# Nanobody designs against a MerR family transcriptional regulator

Target, a MerR family transcriptional regulator from Actinomycetota: MNADRHTGPAGRDLAAEQAVELTVVARQAGVKIVHVRRYLEFGLFEPHPAAVAETPRFDPSSAARVARAERLRRDLGLNYAGAVLACELLDRISELKARL

Starting nanobody, numbered sequentially along the chain: QVQLQESGGGLVQAGESLRLSCAASGGTSSINTMGWFRQAPGKEREFVASIKLLTGSTYAMDFVKGRFTISRDNSKNTLYLQMNSLKPEDTAVYYCAASIRFFRSSDPSEYDYWGQGTQVTVSS

Predicted starting complex, target first:
């Protein structure tokens, strides 16, 4: 039965039930939470839209994005905005390459 | 100084489509984010969608997901909002906004420049 995916227990999004707290993202990325919060502020990754809880929850794939941004920030001496920009440009490059 | 001019608003029937445009002029090279907001009568201005200009990364509210698409042309000076499957609840003045900051932001206080708005009216 296809219920409204944002309402009721029977129609819950399975990805929302796999969503994790920010501290879990930080642990999985191996990045201190102070940096993870900055990456969130710059839009590197998003709260899961169907994860309705007092604290925001995130897709576990966010950890890989955070780890990549932190490596770029540290290795290239970027600020947080620069690291996020770099990750987004690399995503776009990958997307364009996949269309060749 | 950046100037934003919206166009493309009007009266449409529920279920129809409308494409809003926002022409940006002036010192636009400093603009990193553009977005659309809307304001229905008696309500506060509400974030609809944004796009980071250098990367094309977009962010949109759930209430318009799948129906509205934010985009820009190759010149990077014109922002669009394609609005499909319009509902009476979408009736509002739609505003184009721009920011010099590289942020994801749904907060109107983070936007530095604003257009005058264009009225969209969806009748049932």
């Amino acid at each position: 039965m296809n219920a409204d995916r944002h309402t009721g227990p029977a129609g819950r999004d399975l990805a929302a039930e796999q969503a994790v707290e920010l501290t879990v993202v930080a642990r999985q990325a191996g990045v201190k939470i102070v940096h993870v919060r900055r990456y969130l502020e710059f839009g590197l990754f998003e709260p899961h839209p169907a994860a309705v809880a007092e604290t925001p929850r995130f897709d576990p794939s966010s950890a890989a994005r955070v780890a990549r941004a932190e490596r770029l920030r540290r290795d290239l001496g970027l600020n947080y905005a620069g690291a996020v920009l770099a990750c987004e440009l690399l995503d776009r490059i990958s997307e364009l390459k996949a269309r060749l | 100084q950046v100037q934003l001019q919206e166009s493309g608003g009007g009266l449409v029937q529920a279920g129809e489509s409308l494409r809003l445009s926002c022409a940006a002029s002036g010192g636009t090279s400093s603009i990193n984010t553009m977005g659309w907001f809307r304001q229905a009568p008696g309500k506060e201005r509400e974030f609809v969608a944004s796009i980071k200009l250098l990367t094309g990364s977009t962010y949109a509210m759930d209430f318009v997901k799948g129906r509205f698409t934010i985009s820009r042309d190759n010149s990077k000076n014109t922002l669009y909002l394609q609005m499909n499957s319009l509902k009476p609840e979408d009736t509002a003045v739609y505003y184009c906004a721009a920011s010099i900051r590289f942020f994801r932001s749904s907060d109107p206080s983070e936007y530095d420049y604003w257009g005058q708005g264009t009225q969209v009216t969806v009748s049932s």

All structures and outcomes below are computed, and none has been measured experimentally.

## Design 1: F103K

F103, in the nanobody's CDR3, rests against target F42. Next to the starting sequence, the F103K variant is predicted to bind better, and it becomes the parent sequence for further mutations.

The nanobody shifts and K103 settles against target G43, while binder L54 gains contact with target E88 and T55 loses it. A flexible, positive side chain may suit this spot near the target's acidic E41, though the shift blurs the cause.

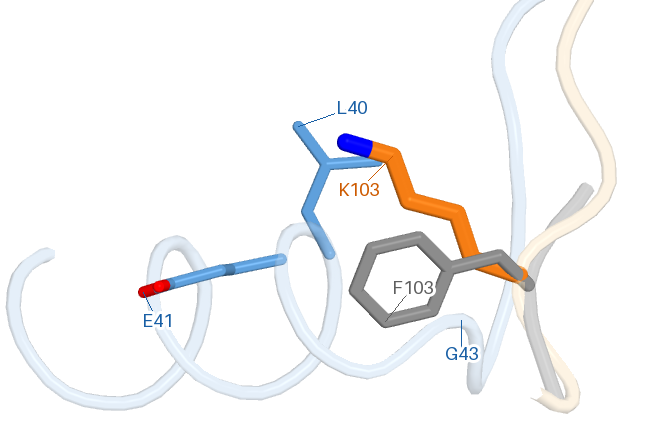
F103K near target L40, E41 and G43, with the old binder overlaid on the new pose, the old side chain gray, the new one orange and target residues blue. Dashes in these pictures mark polar contacts in a single prediction; the text counts only contacts that most of the models share.

## Design 2: L54I and S57R

In CDR2, L54 lies against target E88, L89 and R92, with a backbone hydrogen bond to R92. S57 has no stable contact. This variant shows a loss in predicted affinity, so the parent sequence stays.

The pose moves, leaving I54 only grazing target L85. R57 forms a salt bridge with target D91 but approaches the positive R65. Lost packing at position 54 may outweigh the new bridge, although neither mutation is isolated.

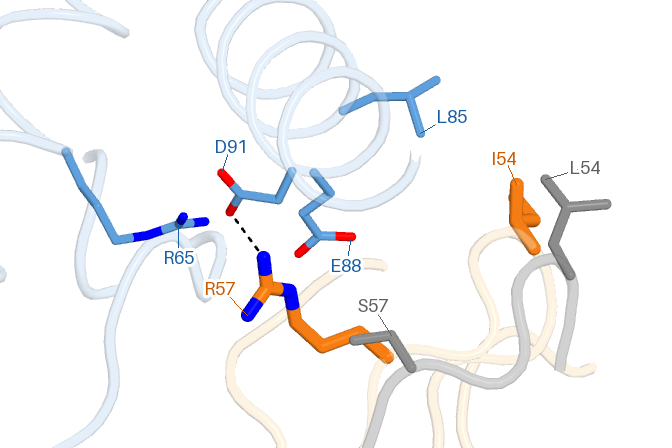
L54I and S57R near target R65, L85, E88 and D91, with the old binder overlaid on the new pose.

## Design 3: T55S and S57R

T55, in CDR2, touches target R92, and S57 has no lasting partner. Modelled binding improves after T55S and S57R, and both are carried forward.

S55 hydrogen-bonds to target E88, and R57 lies against target R65 despite their like charges. Binder Y59, D62 and F102 also pick up contacts, while K52 loses its salt bridge to E88. The small serine may place its hydroxyl more easily than threonine, but the gain belongs to the pair.

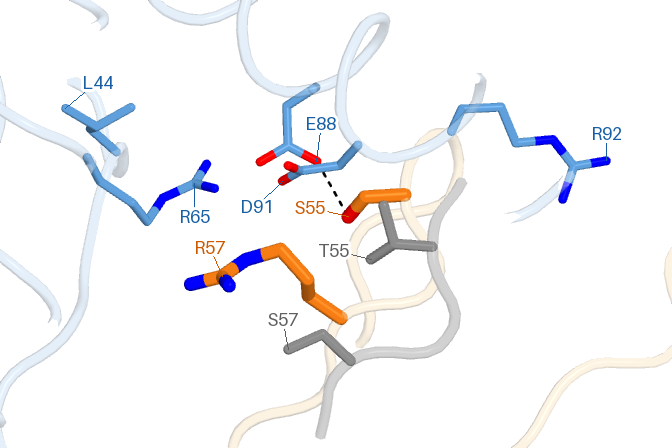
T55S and S57R with target R65, E88, D91 and R92.

## Design 4: L54E, S55N, R57S and R104T

In CDR2, L54 contacts target E88 and L89, S55 hydrogen-bonds to E88, and R57 leans on R65. In CDR3, R104 touches target L40 and E41, with a backbone hydrogen bond to E41. Together, the substitutions sharply reduce predicted affinity and are dropped.

No reliable binding arrangement emerges. A glutamate at position 54 could be repelled by target E88, though any of the four mutations may contribute.

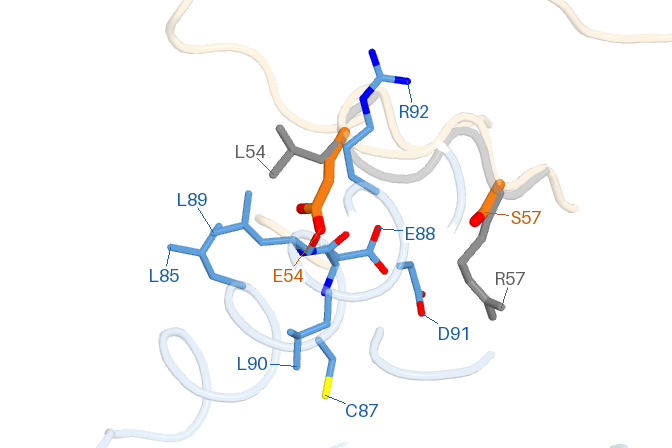
R57S and L54E near target L85, E88, L89 and D91, with the variant overlaid on the earlier design's pose.

## Design 5: L54I

Binder L54 sits against E88 and L89 on a target helix. The complex with the L54I variant is predicted to be tighter than that of the parent sequence, and the mutation is kept.

I54 touches the same residues, so the contacts do not explain the gain. Isoleucine, branching closer to the backbone, may fit this surface better. The same mutation was part of the loss in design 2, which suggests that its effect depends on its neighbors.

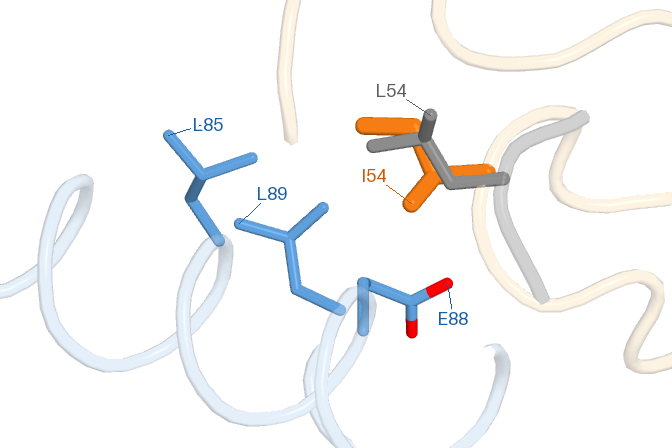
L54I beside target L85, E88 and L89.

## Design 6: T33V and R104M

T33, in CDR1, makes no stable target contact, and R104 touches target L40. Compared with the parent sequence, this variant is expected to bind better, and both mutations stay.

V33 remains off the interface, while M104 lies against target E46. Binder K52 regains its salt bridge with target E88 and hydrogen-bonds to the G43 backbone. Methionine may let the loops settle more favorably, but an indirect effect of V33 is also possible.

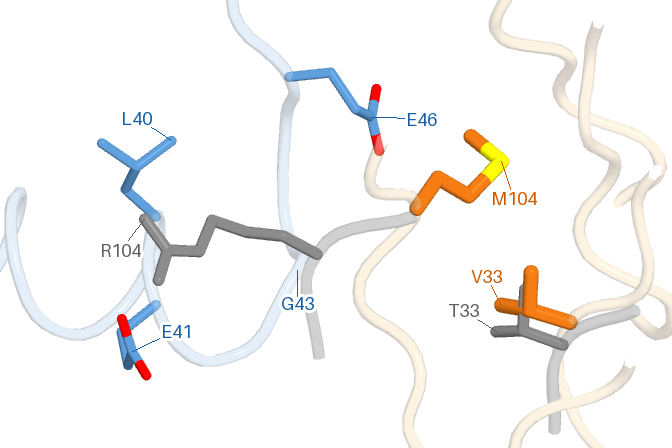
R104M and T33V, shown with target L40, E41, G43 and E46.

## Design 7: S29F

S29 is a CDR1 residue with no persistent target contact. S29F brings essentially no change in computed affinity and is not retained.

F29 also finds no partner. Added hydrophobic surface probably offers little this far from the target.

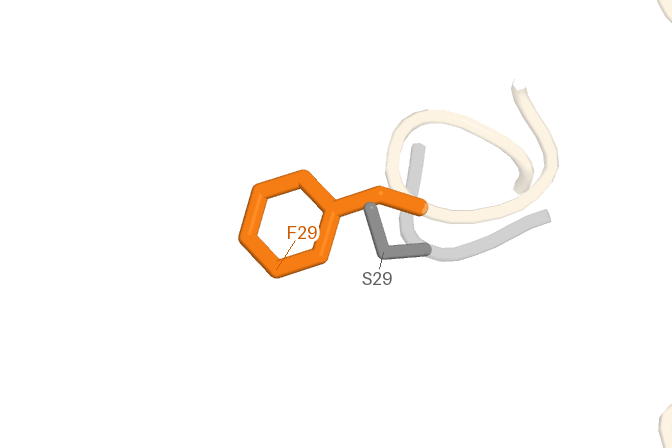
S29F, with no target residue close enough to be drawn.

## Design 8: K52Y, T58Y, Y59N and K103L

In CDR2, K52 forms salt bridges with target E46 and E88 and hydrogen-bonds to the G43 backbone. T58 has no stable contact, while Y59 touches target E46 and P49 and hydrogen-bonds to the P47 backbone. K103 pairs with target E41 and touches G43. Predicted binding deteriorates severely after these mutations, and the parent sequence stands.

The variant cannot be placed on the target with confidence. Removing both lysines from an acidic surface is a plausible cause, as is losing the Y59 ring.

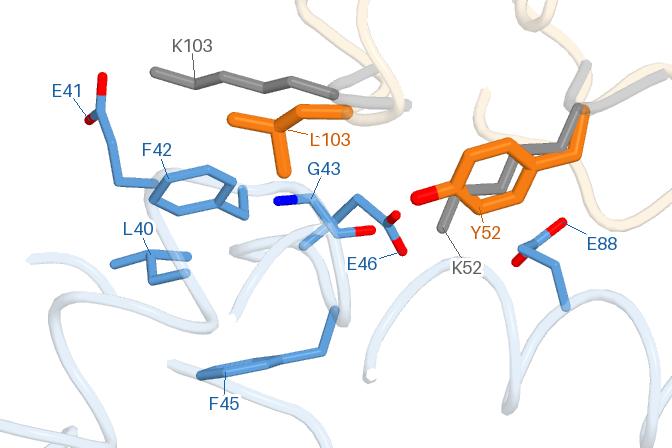
K52Y and K103L near target E41, G43, E46 and E88, with the variant overlaid on the earlier design's pose.

## Design 9: I54R and T58A

I54 lies against target E88, L89 and R92, and T58 has no regular partner. The substitutions greatly reduce modelled affinity and are discarded.

There is no dependable pose to inspect. Arginine at position 54 may pack poorly on target L89 and be repelled by R92, but T58A could share the blame.

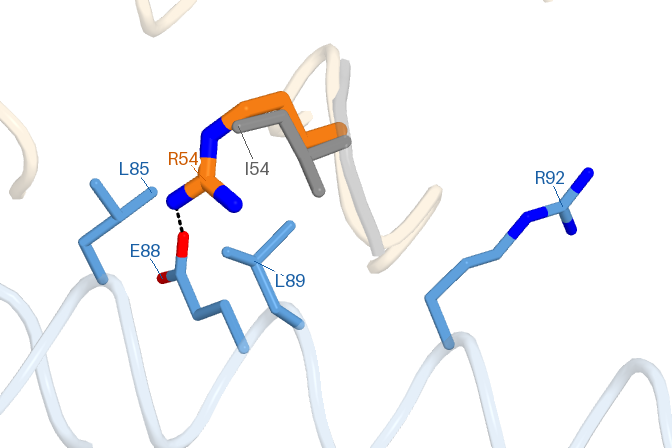
I54R with target L85, E88, L89 and R92.

## Design 10: K103T

K103 forms a salt bridge with target E41 and contacts G43. The K103T complex is predicted to be less tight, so lysine stays.

T103 only brushes target E41, F42 and G43. Binder I54 also loses contact with target E88, and F102 with L85. Threonine is short and uncharged, which suggests that reach and positive charge help here.

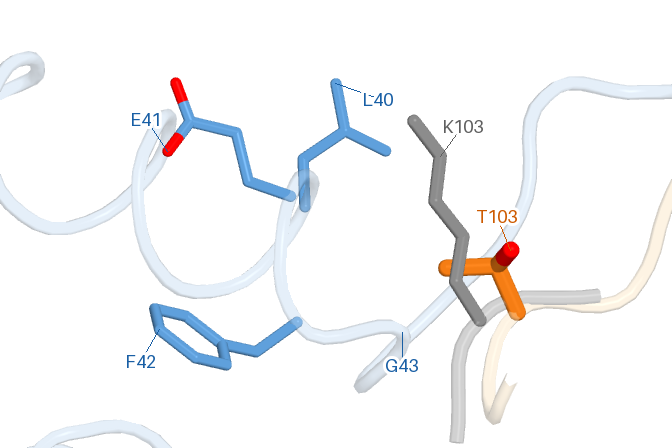
K103T beside target L40, E41, F42 and G43.

## Design 11: R57Q

Binder R57 lies against target R65 and, in this model of the parent sequence, forms a salt bridge with E46. The R57Q variant is predicted to bind worse and is set aside.

Q57 hydrogen-bonds to target E46 but gives up the salt bridge and the R65 contact. Relieving the like-charge pairing apparently does not compensate, perhaps because the surrounding target surface is acidic.

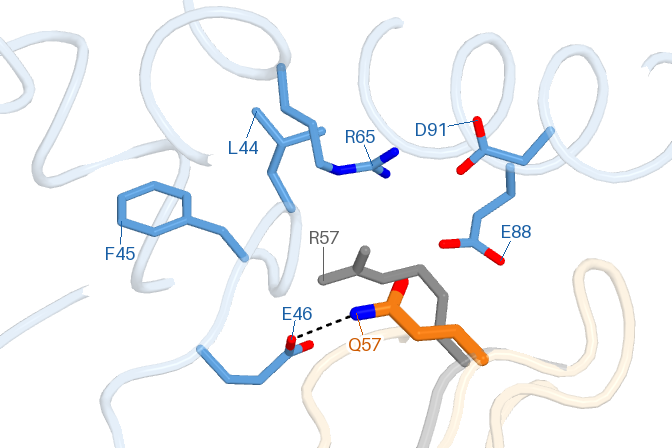
R57Q among target E46, R65, E88 and D91.

## Design 12: N32L, I100R, R101S and S106T

N32 is in CDR1, and I100, R101 and S106 are in CDR3. None contacts the target consistently. The variant shows a gain in computed affinity and becomes the parent sequence.

Of the new residues, only T106 reaches the target, at P49. Framework M61 also meets P49, and F102 gains contact with target G43 as K103 loses it. Threonine's methyl group may suit the proline ring, or the other mutations may reshape the loops. Their contributions cannot be separated.

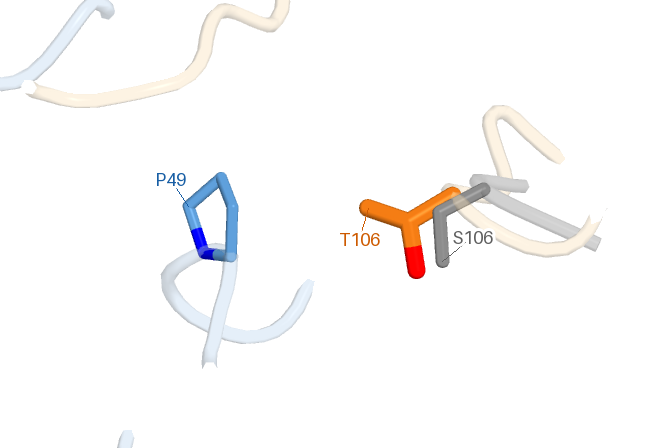
S106T next to target P49.

## Design 13: I54L and S55D

I54 contacts target E88 and L89, while S55 hydrogen-bonds to E88 through both backbone and side chain. Modelled binding deteriorates sharply after I54L and S55D, and neither is kept.

No convincing pose is found. Leucine was tolerated at position 54 earlier, so aspartate is the likelier cause: it replaces a hydrogen-bond donor with a negative charge beside target E88.

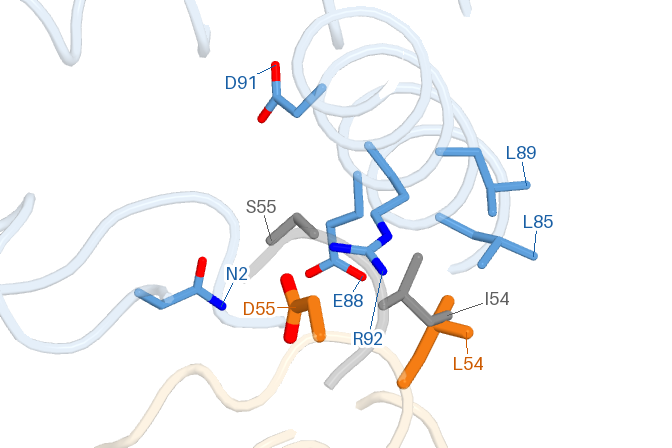
I54L and S55D with target L85, E88, L89 and D91.

## Design 14: F102Y

F102, in CDR3, nestles against target G43, V84, L85 and E88. The F102Y substitution greatly reduces predicted affinity, so phenylalanine stays.

Y102 touches target F42, A81, L85 and E88 and hydrogen-bonds to E88. The nanobody shifts, and K52 loses its salt bridge to target E46 and trades its G43 backbone bond for one to F42. This largely nonpolar site seems unable to take a hydroxyl without disturbing the wider interface.

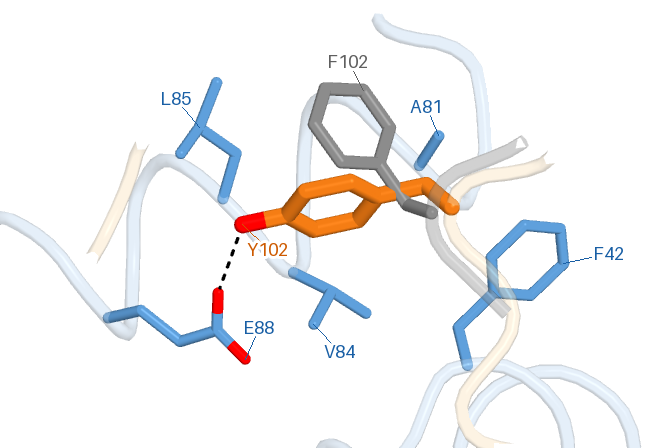
F102Y near target F42, A81, V84, L85 and E88, with the old binder overlaid on the new pose.

## Design 15: T58Y and K103Q

T58 has no stable contact, and K103 now only skims target E41, F42 and G43. This variant's complex is predicted to be far less tight than that of the parent sequence, and it is dropped.

The pose is uncertain, and the old contacts do not explain so large a loss. The charge of K103 may matter even without close contact, or tyrosine may be too bulky at position 58.

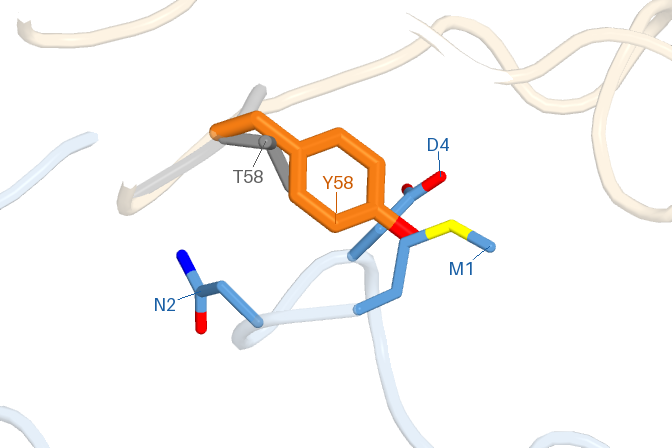
T58Y near target M1, N2 and D4, with the variant overlaid on the earlier design's pose.

## Design 16: R57G and T58F

R57 rests against target R65, and its neighbor T58 has no lasting partner. Relative to the parent sequence, this variant is expected to bind far worse and is not adopted.

No trustworthy complex emerges. Glycine removes the arginine's charge and may loosen CDR2, while phenylalanine adds bulk next door. Either could be responsible.

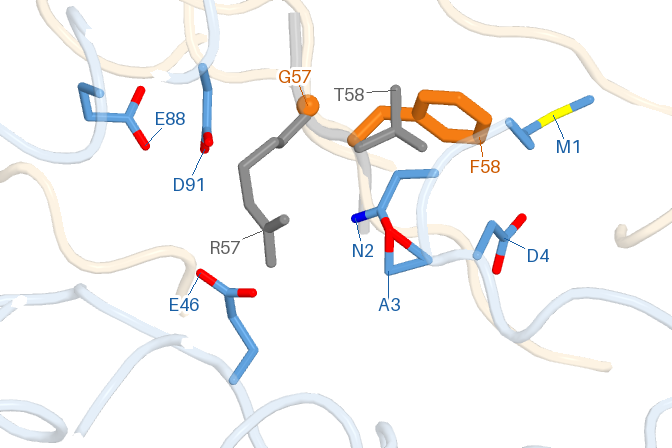
R57G and T58F near target N2, E46, E88 and D91, with the variant overlaid on the earlier design's pose.

## Design 17: K52I

K52 bridges target E46 and E88 and hydrogen-bonds to the G43 backbone, though it sits near the positive R65. K52I gives a loss in predicted affinity, and lysine is retained.

I52 keeps only a packing contact with E88. Binder R57 gains a salt bridge to E88 and hydrogen bonds to the target's G43 and L44 backbone, apparently without making up the difference. The lysine's charged tip probably helps tie the target's loop and helix to the nanobody.

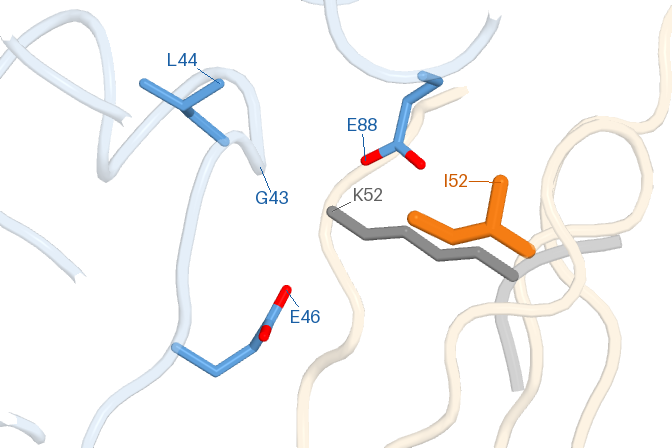
K52I with target G43, L44, E46 and E88.

## Design 18: R57E and T58R

R57 lies alongside target R65, while T58 makes no consistent contact. Computed binding deteriorates steeply after R57E and T58R, and the parent sequence is unchanged.

E57 ends up near the like charges of target E88 and D91, R58 finds no partner, and binder K52 loses its bridge to E46. The acidic residues seem to matter more at position 57 than R65 does, though T58R may contribute.

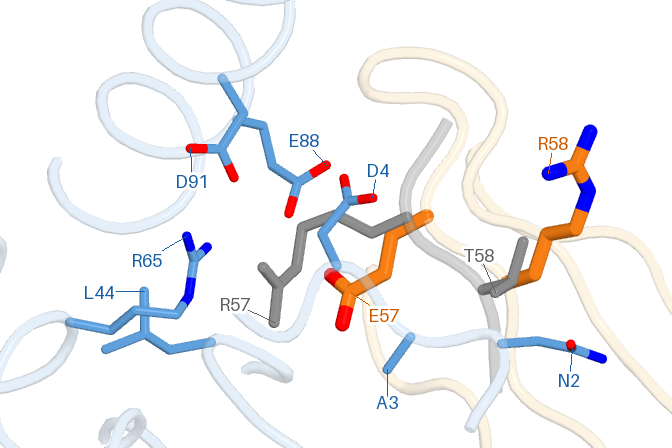
R57E and T58R with target D4, R65, E88 and D91.

## Design 19: R57Q and T58I

R57 again starts against target R65, with T58 lacking a stable contact. The substitutions reduce predicted affinity and are not kept.

Q57 hydrogen-bonds to target E46, I58 stays unengaged, and binder S55 no longer presses against E88. The result resembles R57Q alone in design 11, so losing arginine may be enough to explain it.

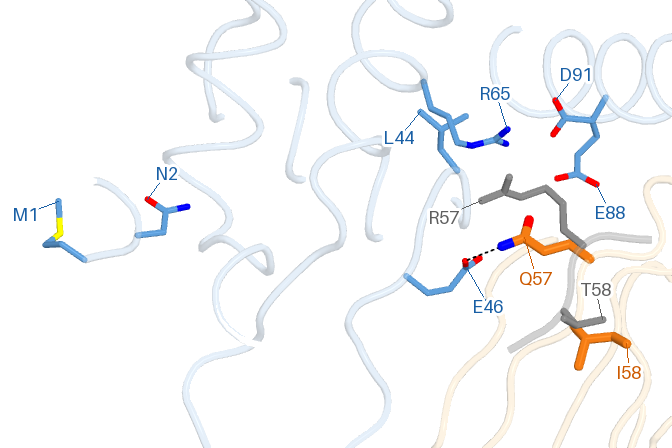
R57Q and T58I with target E46, R65, E88 and D91.

## The resulting nanobody

Design 12 is the best overall, with a confidently modelled interface and far better predicted binding than the start. It carries N32L, T33V, L54I, T55S, S57R, I100R, R101S, F103K, R104M and S106T.

Final sequence: QVQLQESGGGLVQAGESLRLSCAASGGTSSILVMGWFRQAPGKEREFVASIKLISGRTYAMDFVKGRFTISRDNSKNTLYLQMNSLKPEDTAVYYCAASRSFKMSTDPSEYDYWGQGTQVTVSS

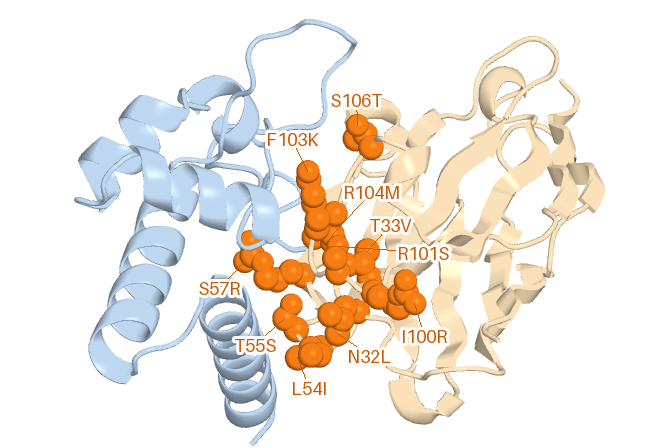
The whole final complex, with the target pale blue, the binder pale orange and side chains that differ from the start as orange spheres.

## What this target wants from a binder

The predictions favor a binder that spans the target's G43–P49 loop and the helix bearing V84, L85, E88 and L89. CDR2 supplies most of the polar contacts: lysine at 52 for target E46, E88 and the G43 backbone, and a small hydrogen-bond donor, serine, at 55 for E88. Arginine at 57 outperforms glutamine despite nearby target R65. In CDR3, lysine at 103 is preferred to phenylalanine or threonine, although it makes little direct contact in the final model.

The favored nonpolar contacts are isoleucine at 54 against target E88 and L89, and phenylalanine at 102 against V84 and L85. Binder Y59, M61, M104 and T106 cover target E46 and P49, though none is tested alone.

The models argue against a hydroxyl on the ring at 102 and against removing the positive charge at 52, 57 or 103. Charged residues at 54, acidic residues at 55 or 57, and replacements of T58 also look risky, but they appear only in combined mutations, so that evidence is weaker.